# Substitutions in an antibody Fv against an amidotransferase subunit

Target, from Actinomycetes aspartyl/glutamyl-tRNA amidotransferase subunit B: MSESATLVVEVHVPLTPDTEVAEGESRFPWIESLVEFTTELDEAGDIFVVEEGDVFNDAYVIVITGADESTLTGIANRVANLPGIPTGVFAVVTDSDAEELGQGTTIEIS

Starting Fv: VH: QVQLVQSGAEVKKPGASVKVSCKAFGYGSTSGSIHWVRQAPGQGLEWVGWISAYNGYANYAQKFQGRVTMTRDTSISTAYMELSRLRSDDTAVYYCARYDGEDELGFIWGQGTMVTVSS VL: DIQMTQSPSSVSASVGDRVTIACRASESISMGLNWYQQRPGKAPQLLIYAADILASGVPSRFSGSGSGTDFTLTINSLQPEDFATYYCQQFVSRPWTFGGGTKLEIK

Predicted structure:
């Protein structure tokens, strides 16, 4: 069924290491904030998180759905403004028929 | 925190198939892609493939292409790896693994499933 | 695919010794390298991520260094529980690739 594909947005956050991390702390402390942010939206019913996080092409990737494209890409913009998020965030607008991460329309966010 | 629990050990004859399960427990257990890694006795770690959490699409290492199928059932938070046309050199411990999405980029590993292929 | 070359394949050492293990990537992976410890009969456990950050609960006698293509795991003042096999792994691109492992044995 060609119309059964679900719109998804991949939010790609570059894995830029923070060289000023204290001993025993994550080099990517923003990952926890990112996951918490998207989890809160999912729990509120605003979106659904279909991929909590995976690493792809030097980026940490969260996949979201459950809203229209402008809402989902707007959430990618909110991610880019979370404390500590590196520059170079981008979104990939795609659907559930995609064979791999990164296949779709790329929107530069930051 | 997510935990991965795998199905029990299997003994198979050459030419048979084996299907290993990996059930995820804990917060976010349905939202993580699953990787499969094997380790032959006394050998190193070898990546077998990966299945996407969001659409069930899978990619396999070239060595296993045509013999491995990865699937998932999101309703029970379970991923599967099936390896067909087994040979004696497929004897290995098979691990499932995924990233911990909250605070570390290391992998959380299942306990492993021993698959023994012998006549 | 990014090839990971690990050396030595084994090392024999005594409690209290200092040991270094090398890992080399076939192309730059920046800081995108993990180290795992695997005891016999157990799944691998994360030891170091992002080349030099100790995972939670890992003793300070472990340290990692390097970036780009050349990485080192160092264990200072070996303890009996450190005799295990160590693997490096790149997390920059799929497929995941691992070093061949270094078995650390008691002398």
């Amino acid at each position: 069924m060609s119309e059964s594909a679900t719109l998804v947005v991949e939010v790609h956050v570059p894995l830029t290491p923070d060289t000023e991390v204290a001993e025993g702390e994550s080099r990517f402390p923003w990952i926890e904030s990112l996951v918490e942010f998207t989890t809160e939206l999912d729990e509120a019913g605003d979106i659904f998180v279909v991929e909590e996080g995976d690493v792809f092409n030097d980026a940490y990737v969260i996949v979201i759905t459950g809203a229209d494209e402008s809402t989902l890409t707007g959430i990618a913009n909110r991610v880019a403004n979370l404390p500590g998020i590196p520059t170079g965030v981008f979104a990939v607008v795609t659907d559930s028929d995609a064979e791999e991460l990164g296949q779709g329309t790329t929107i530069e966010i930051s | 925190q997510v935990q991965l629990v795998q199905s029990g050990a299997e003994v198979k004859k050459p030419g048979a198939s084996v299907k290993v399960s990996c059930k995820a427990f804990g917060y976010g257990s349905t939202s993580g892609s699953i990787h499969w890694v094997r380790q032959a006795p006394g050998q190193g770690l070898e990546w077998v493939g990966w299945i996407s959490a969001y659409n069930g699409y899978a990619n396999y290492a070239q060595k296993f292409q045509g013999r491995v199928t990865m699937t998932r059932d999101t309703s029970i938070s379970t991923a599967y790896m099936e390896l067909s046309r087994l040979r004696s050199d497929d004897t290995a411990v098979y691990y499932c693994a995924r990233y911990d999405g909250e605070d570390e980029l290391g992998f959380i590993w299942g306990q492993g499933t021993m698959v023994t292929v012998s006549s | 695919d990014i090839q990971m070359t690990q050396s030595p394949s084994s090392v024999s050492a005594s409690v209290g010794d200092r040991v270094t293990i090398a890992c080399r990537a076939s192309e730059s992976i920046s800081m995108g390298l993990n180290w795992y410890q695997q005891r016999p009969g157990k799944a691998p456990q994360l030891l170091i991520y992002a080349a030099d950050i100790l995972a939670s609960g890992v003793p300070s006698r472990f340290s990692g260094s390097g970036s780009g293509t050349d990485f080192t795991l160092t264990i200072n003042s070996l303890q009996p529980e450190d005799f295990a096999t160590y693997y490096c792994q790149q997390f920059v691109s799929r497929p995941w690739t691992f070093g061949g492992g270094t078995k650390l044995e008691i002398k």

H: and L: mark the binder's heavy and light chains, each numbered sequentially; target residues have no prefix. The site is strongly acidic, notably from E51 to D58 and D95 to E100, with hydrophobic patches around I31, V55 and L101. All structures and binding effects described here are computed rather than measured.

## 1. L:M31L/L:V92K

L:M31 in CDR-L1 touches P17, and L:V92 in CDR-L3 shares a backbone hydrogen bond with D58. What this pair does to predicted binding is leave it about the same. The leucine reaches R27 as well as P17, while the lysine stays against D58 without the hydrogen bond. Gains and losses may cancel. The start remains the working design.

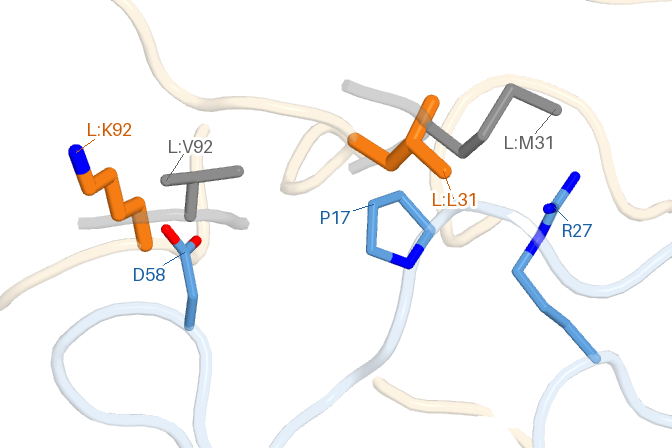
L:M31L/L:V92K near P17, R27 and D58, with old side chains gray, new ones orange and target residues blue. Here and below, any dashes link polar atoms that lie close in one sampled model; a bond that most other predictions lack is treated as absent in the text.

## 2. H:G101Y

H:G101 in CDR-H3 grazes I31, V35 and Y60. If this substitution is made, the binder is expected to bind worse. The tyrosine cannot be placed reliably, so contacts offer no explanation. Glycine stays.

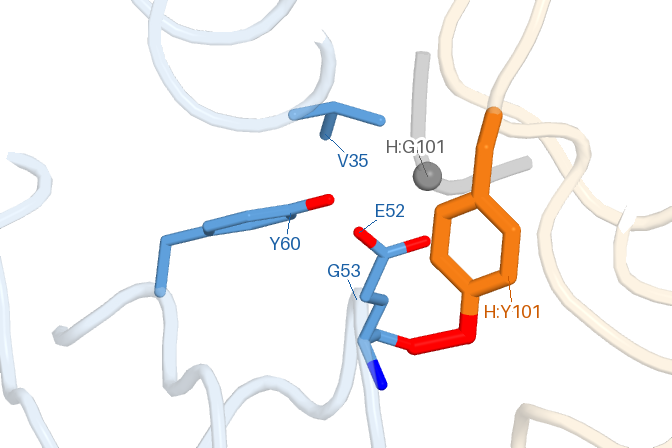
H:G101Y near V35, E52, G53 and Y60.

## 3. H:G32R/L:V92K

H:G32 in CDR-H1 scarcely reaches E51, and L:V92 rests against D58. The pair seems favorable to predicted binding, and both enter the working design.

The arginine forms a salt bridge with E52 and hydrogen bonds to Y60 and the G53 backbone; the lysine now pairs with D58. Matching these acids with positive charge probably helps. Round 1 points toward the arginine as the larger contributor, but neither substitution is tested alone.

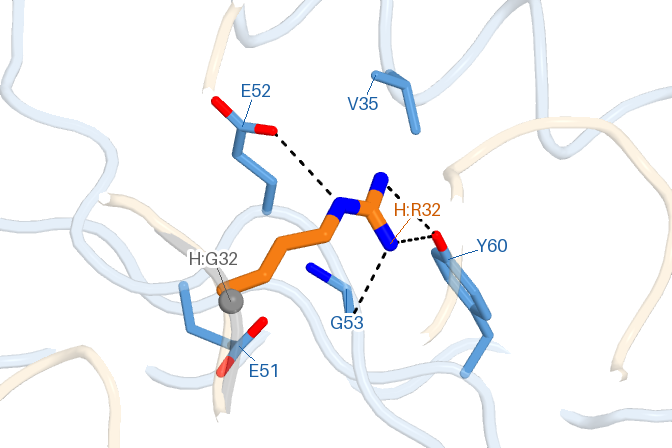
H:G32R near E51, E52, G53 and Y60.

## 4. H:E104P

H:E104 in CDR-H3 has no lasting target contact. Against the working design, H:E104P is computed to bind better, and it is kept. Proline lies against I31 and Y60. It plausibly supplies nonpolar surface, stiffens the loop and removes a negative charge near an acidic target.

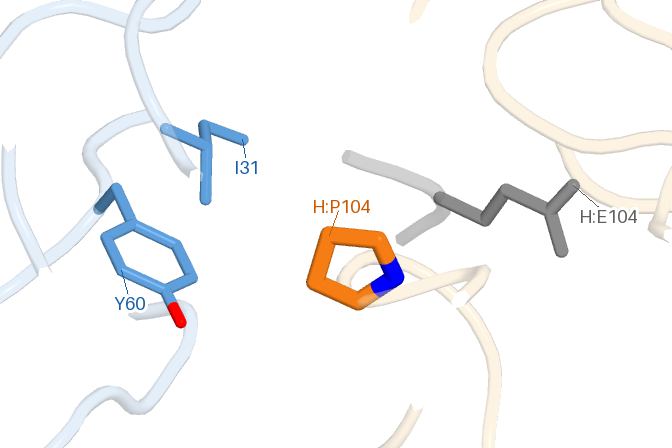
H:E104P near I31 and Y60.

## 5. H:S33Y/H:P104S

H:S33 in CDR-H1 hydrogen-bonds to E51, and H:P104 touches I31 and Y60. The change greatly hurts predicted binding and is dropped. Tyrosine contacts E51 and D54 but keeps only the backbone bond to E51, while serine loses the proline's contacts. The bond from H:H35 to D54 also disappears. Either substitution could be responsible.

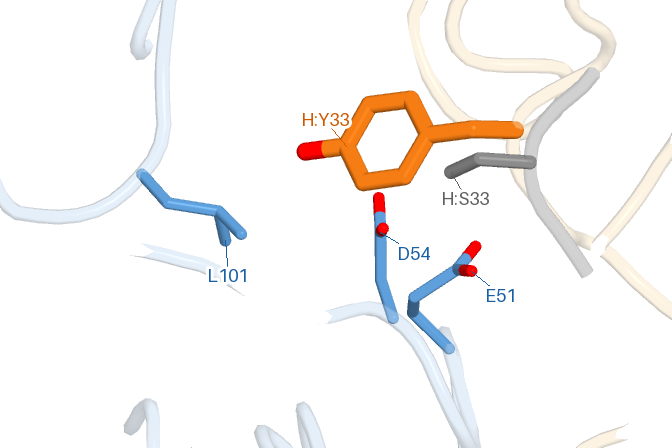
H:S33Y near E51, D54 and L101.

## 6. H:S52M

H:S52 makes no consistent contact. Methionine at this CDR-H2 position favors modelled binding and is carried forward. It lies along E99, E100 and L101, suggesting that a long, flexible side chain covers surface that serine cannot reach.

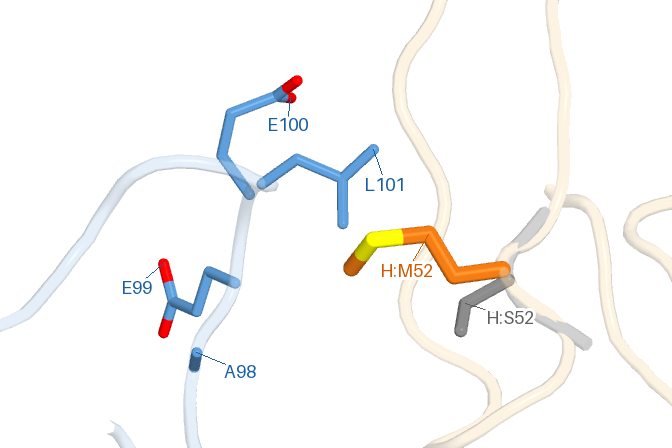
H:S52M near E99, E100 and L101.

## 7. H:R32Q/H:M52Q

H:R32 engages E52 and G53, while H:M52 spans E99 to L101. What the two glutamines do to predicted binding is weaken it, so neither is kept. H:Q32 hydrogen-bonds to E51 and the G53 backbone, and H:Q52 to the E99 backbone. These bonds apparently do not repay the lost salt bridge and packing.

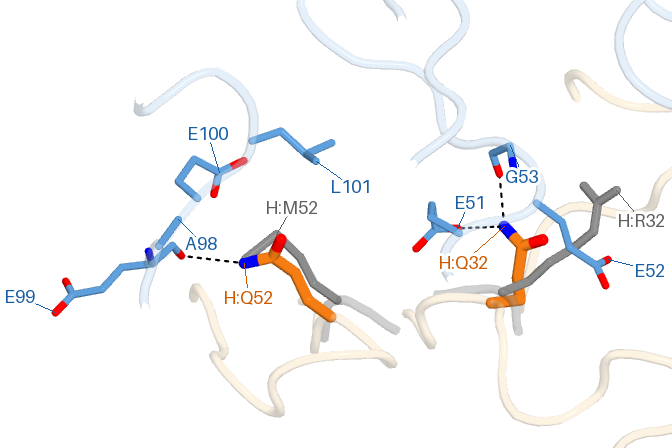
H:R32Q/H:M52Q near E51 to G53 and A98 to L101.

## 8. L:I53Y/L:R94S

L:I53 in CDR-L2 touches R27. L:R94 in CDR-L3, initially paired with D54 and E100, here only brushes F56 and E100. If both are replaced, the binder is predicted to bind worse, and the working design stands.

Tyrosine contacts E25 to R27 and hydrogen-bonds to R27, while serine hardly reaches E100. CDR-H1 gains a hydrogen bond but loses others, so the cost may lie in a shifted fit or the lost positive charge.

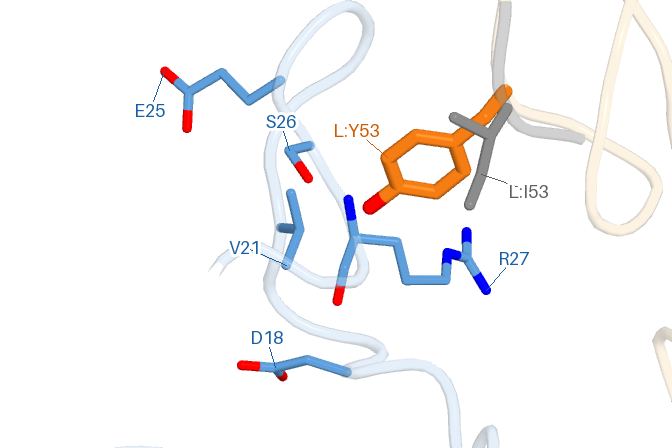
L:I53Y near E25, S26 and R27, with the old binder laid onto the new pose.

## 9. H:R32H/H:N59R

H:R32 pairs with E52, and H:N59 in CDR-H2 skims E99 and E100. These substitutions seem unfavorable to computed binding and are set aside. Histidine touches E52 and bonds to its backbone, while the new arginine forms a salt bridge with E100. That bridge apparently cannot replace the one lost at E52.

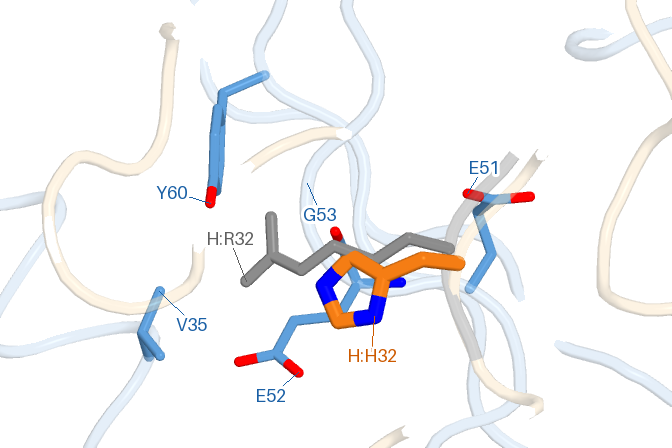
H:R32H near E51, E52, G53 and Y60.

## 10. H:R32G/H:N59Y

Again H:R32 holds E52 and G53, and H:N59 lightly meets E99 and E100. Relative to the working design, this variant is predicted to bind far worse and is discarded. Glycine only grazes E51, and tyrosine finds no stable partner. Losing the arginine's interactions without compensation is the likely cost, though the tyrosine may contribute.

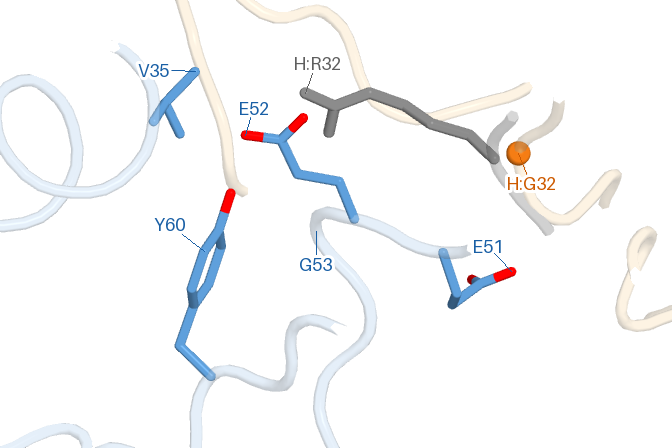
H:R32G near E51, E52, G53 and Y60.

## 11. H:Y57N/L:W96L

H:Y57 in CDR-H2 lies against D97 and E99, and L:W96 in CDR-L3 against V55. The change helps predicted binding, and both substitutions are kept. Asparagine hydrogen-bonds to the backbone of D97 and A98, whereas leucine gives up the V55 contact. A small amide may suit this target loop, but the two effects cannot be separated.

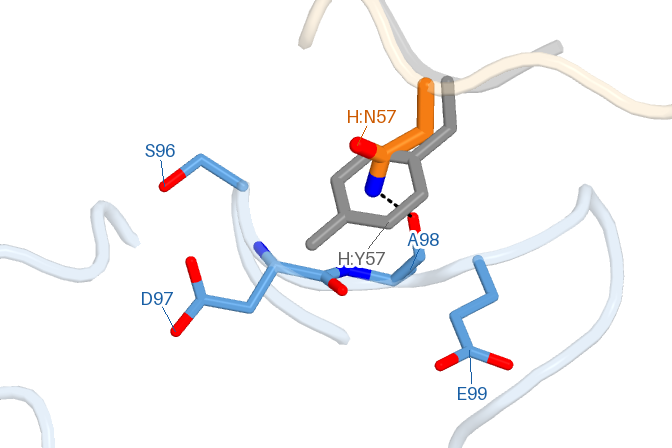
H:Y57N near S96, D97, A98 and E99.

## 12. H:M52Y/L:I53F

H:M52 now touches E100 and L101, and L:I53 touches F28. Aromatic rings at these positions together disfavor modelled binding and are not adopted. Tyrosine retains only L101, and phenylalanine shifts to E25, S26 and R27. Nearby H:Y54 loses E10 and V63, suggesting that the rigid H:Y52 disturbs its loop's fit.

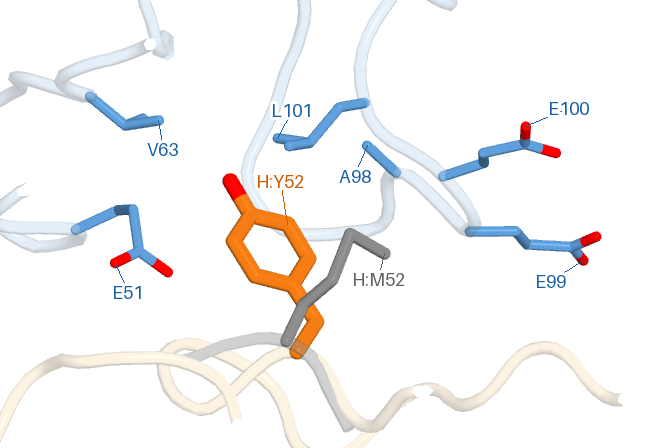
H:M52Y near E51, V63, E100 and L101.

## 13. H:Y99Q

H:Y99 in CDR-H3 rests on D54 and V55. What glutamine does to predicted binding is weaken it sharply, so tyrosine stays. Glutamine hydrogen-bonds to D54 but loses V55, and H:W50 loses contact with D54. Covering the valine probably matters more than the added bond.

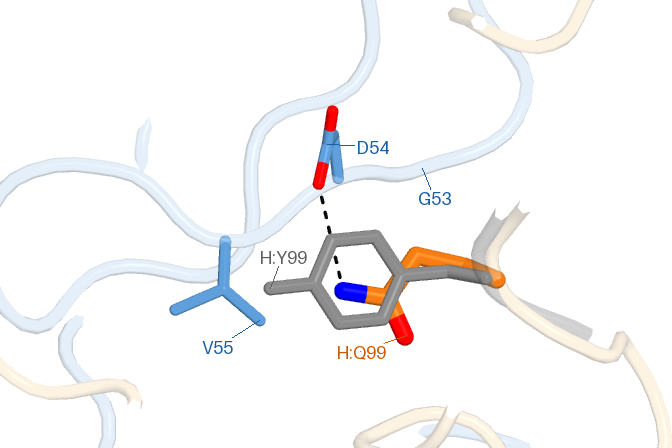
H:Y99Q near G53, D54 and V55.

## 14. H:S33Y

H:S33 bonds to E51 through both backbone and side chain. If tyrosine alone is introduced, the binder is expected to bind far worse; serine is retained. The ring touches E51, but the side-chain bond is gone. H:H35 and H:W50 lose D54, and H:M52 loses L101, which suggests crowding. This substitution could account for much of round 5.

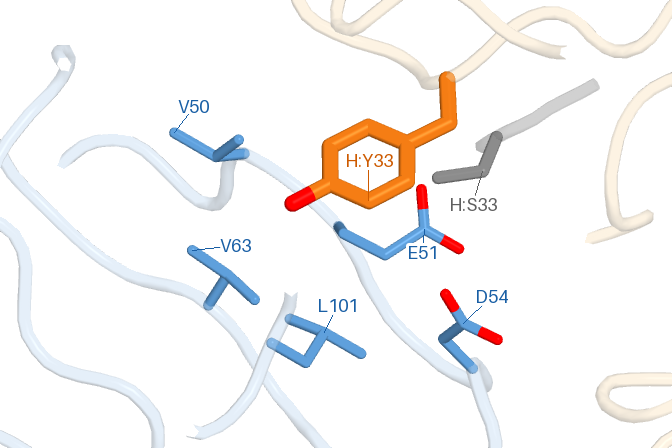
H:S33Y near V50, E51, D54 and L101.

## 15. H:Y99R

H:Y99, against D54 and V55, becomes arginine. This seems largely inconsequential for predicted binding, and the working design is unchanged. Arginine keeps both contacts and forms a salt bridge with D54, while L:R94 loses its own. The bridges may simply trade places, and retaining V55 may explain why arginine fares better than glutamine.

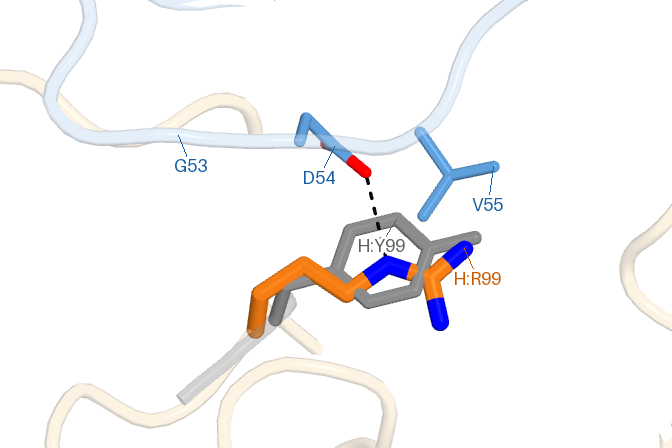
H:Y99R near G53, D54 and V55.

## What the target wants

The best design comes from round 11 and is predicted to bind far better than the start, with a confidently modelled interface. It carries H:G32R/H:S52M/H:Y57N/H:E104P/L:V92K/L:W96L.

Final Fv: VH: QVQLVQSGAEVKKPGASVKVSCKAFGYGSTSRSIHWVRQAPGQGLEWVGWIMAYNGNANYAQKFQGRVTMTRDTSISTAYMELSRLRSDDTAVYYCARYDGEDPLGFIWGQGTMVTVSS VL: DIQMTQSPSSVSASVGDRVTIACRASESISMGLNWYQQRPGKAPQLLIYAADILASGVPSRFSGSGSGTDFTLTINSLQPEDFATYYCQQFKSRPLTFGGGTKLEIK

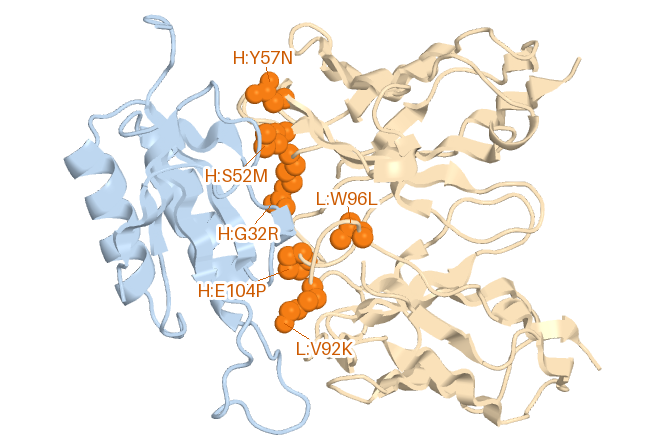
The final complex, with the target pale blue, the binder pale orange and side chains that differ from the start as orange spheres.

The predictions favor positive charge placed against particular acids, above all H:R32 at E52, although that position is only varied alongside others. L:K92 and L:R94 pair with D58 and D54. They also favor small polar residues where hydrogen bonds are available: H:S33 at E51 and, less certainly, H:N57 at the backbone of D97 and A98.

For packing, they favor flexible H:M52 beside L101, compact H:P104 against I31 and Y60, and a side chain that reaches V55, as H:Y99 or H:R99 does. H:Y54 and H:L105 also cover hydrophobic patches but are never varied.

The predictions argue against bulky replacements for H:S33 or H:G101, against giving up the E52 salt bridge, and against trading nonpolar contact for an extra hydrogen bond at H:Y99.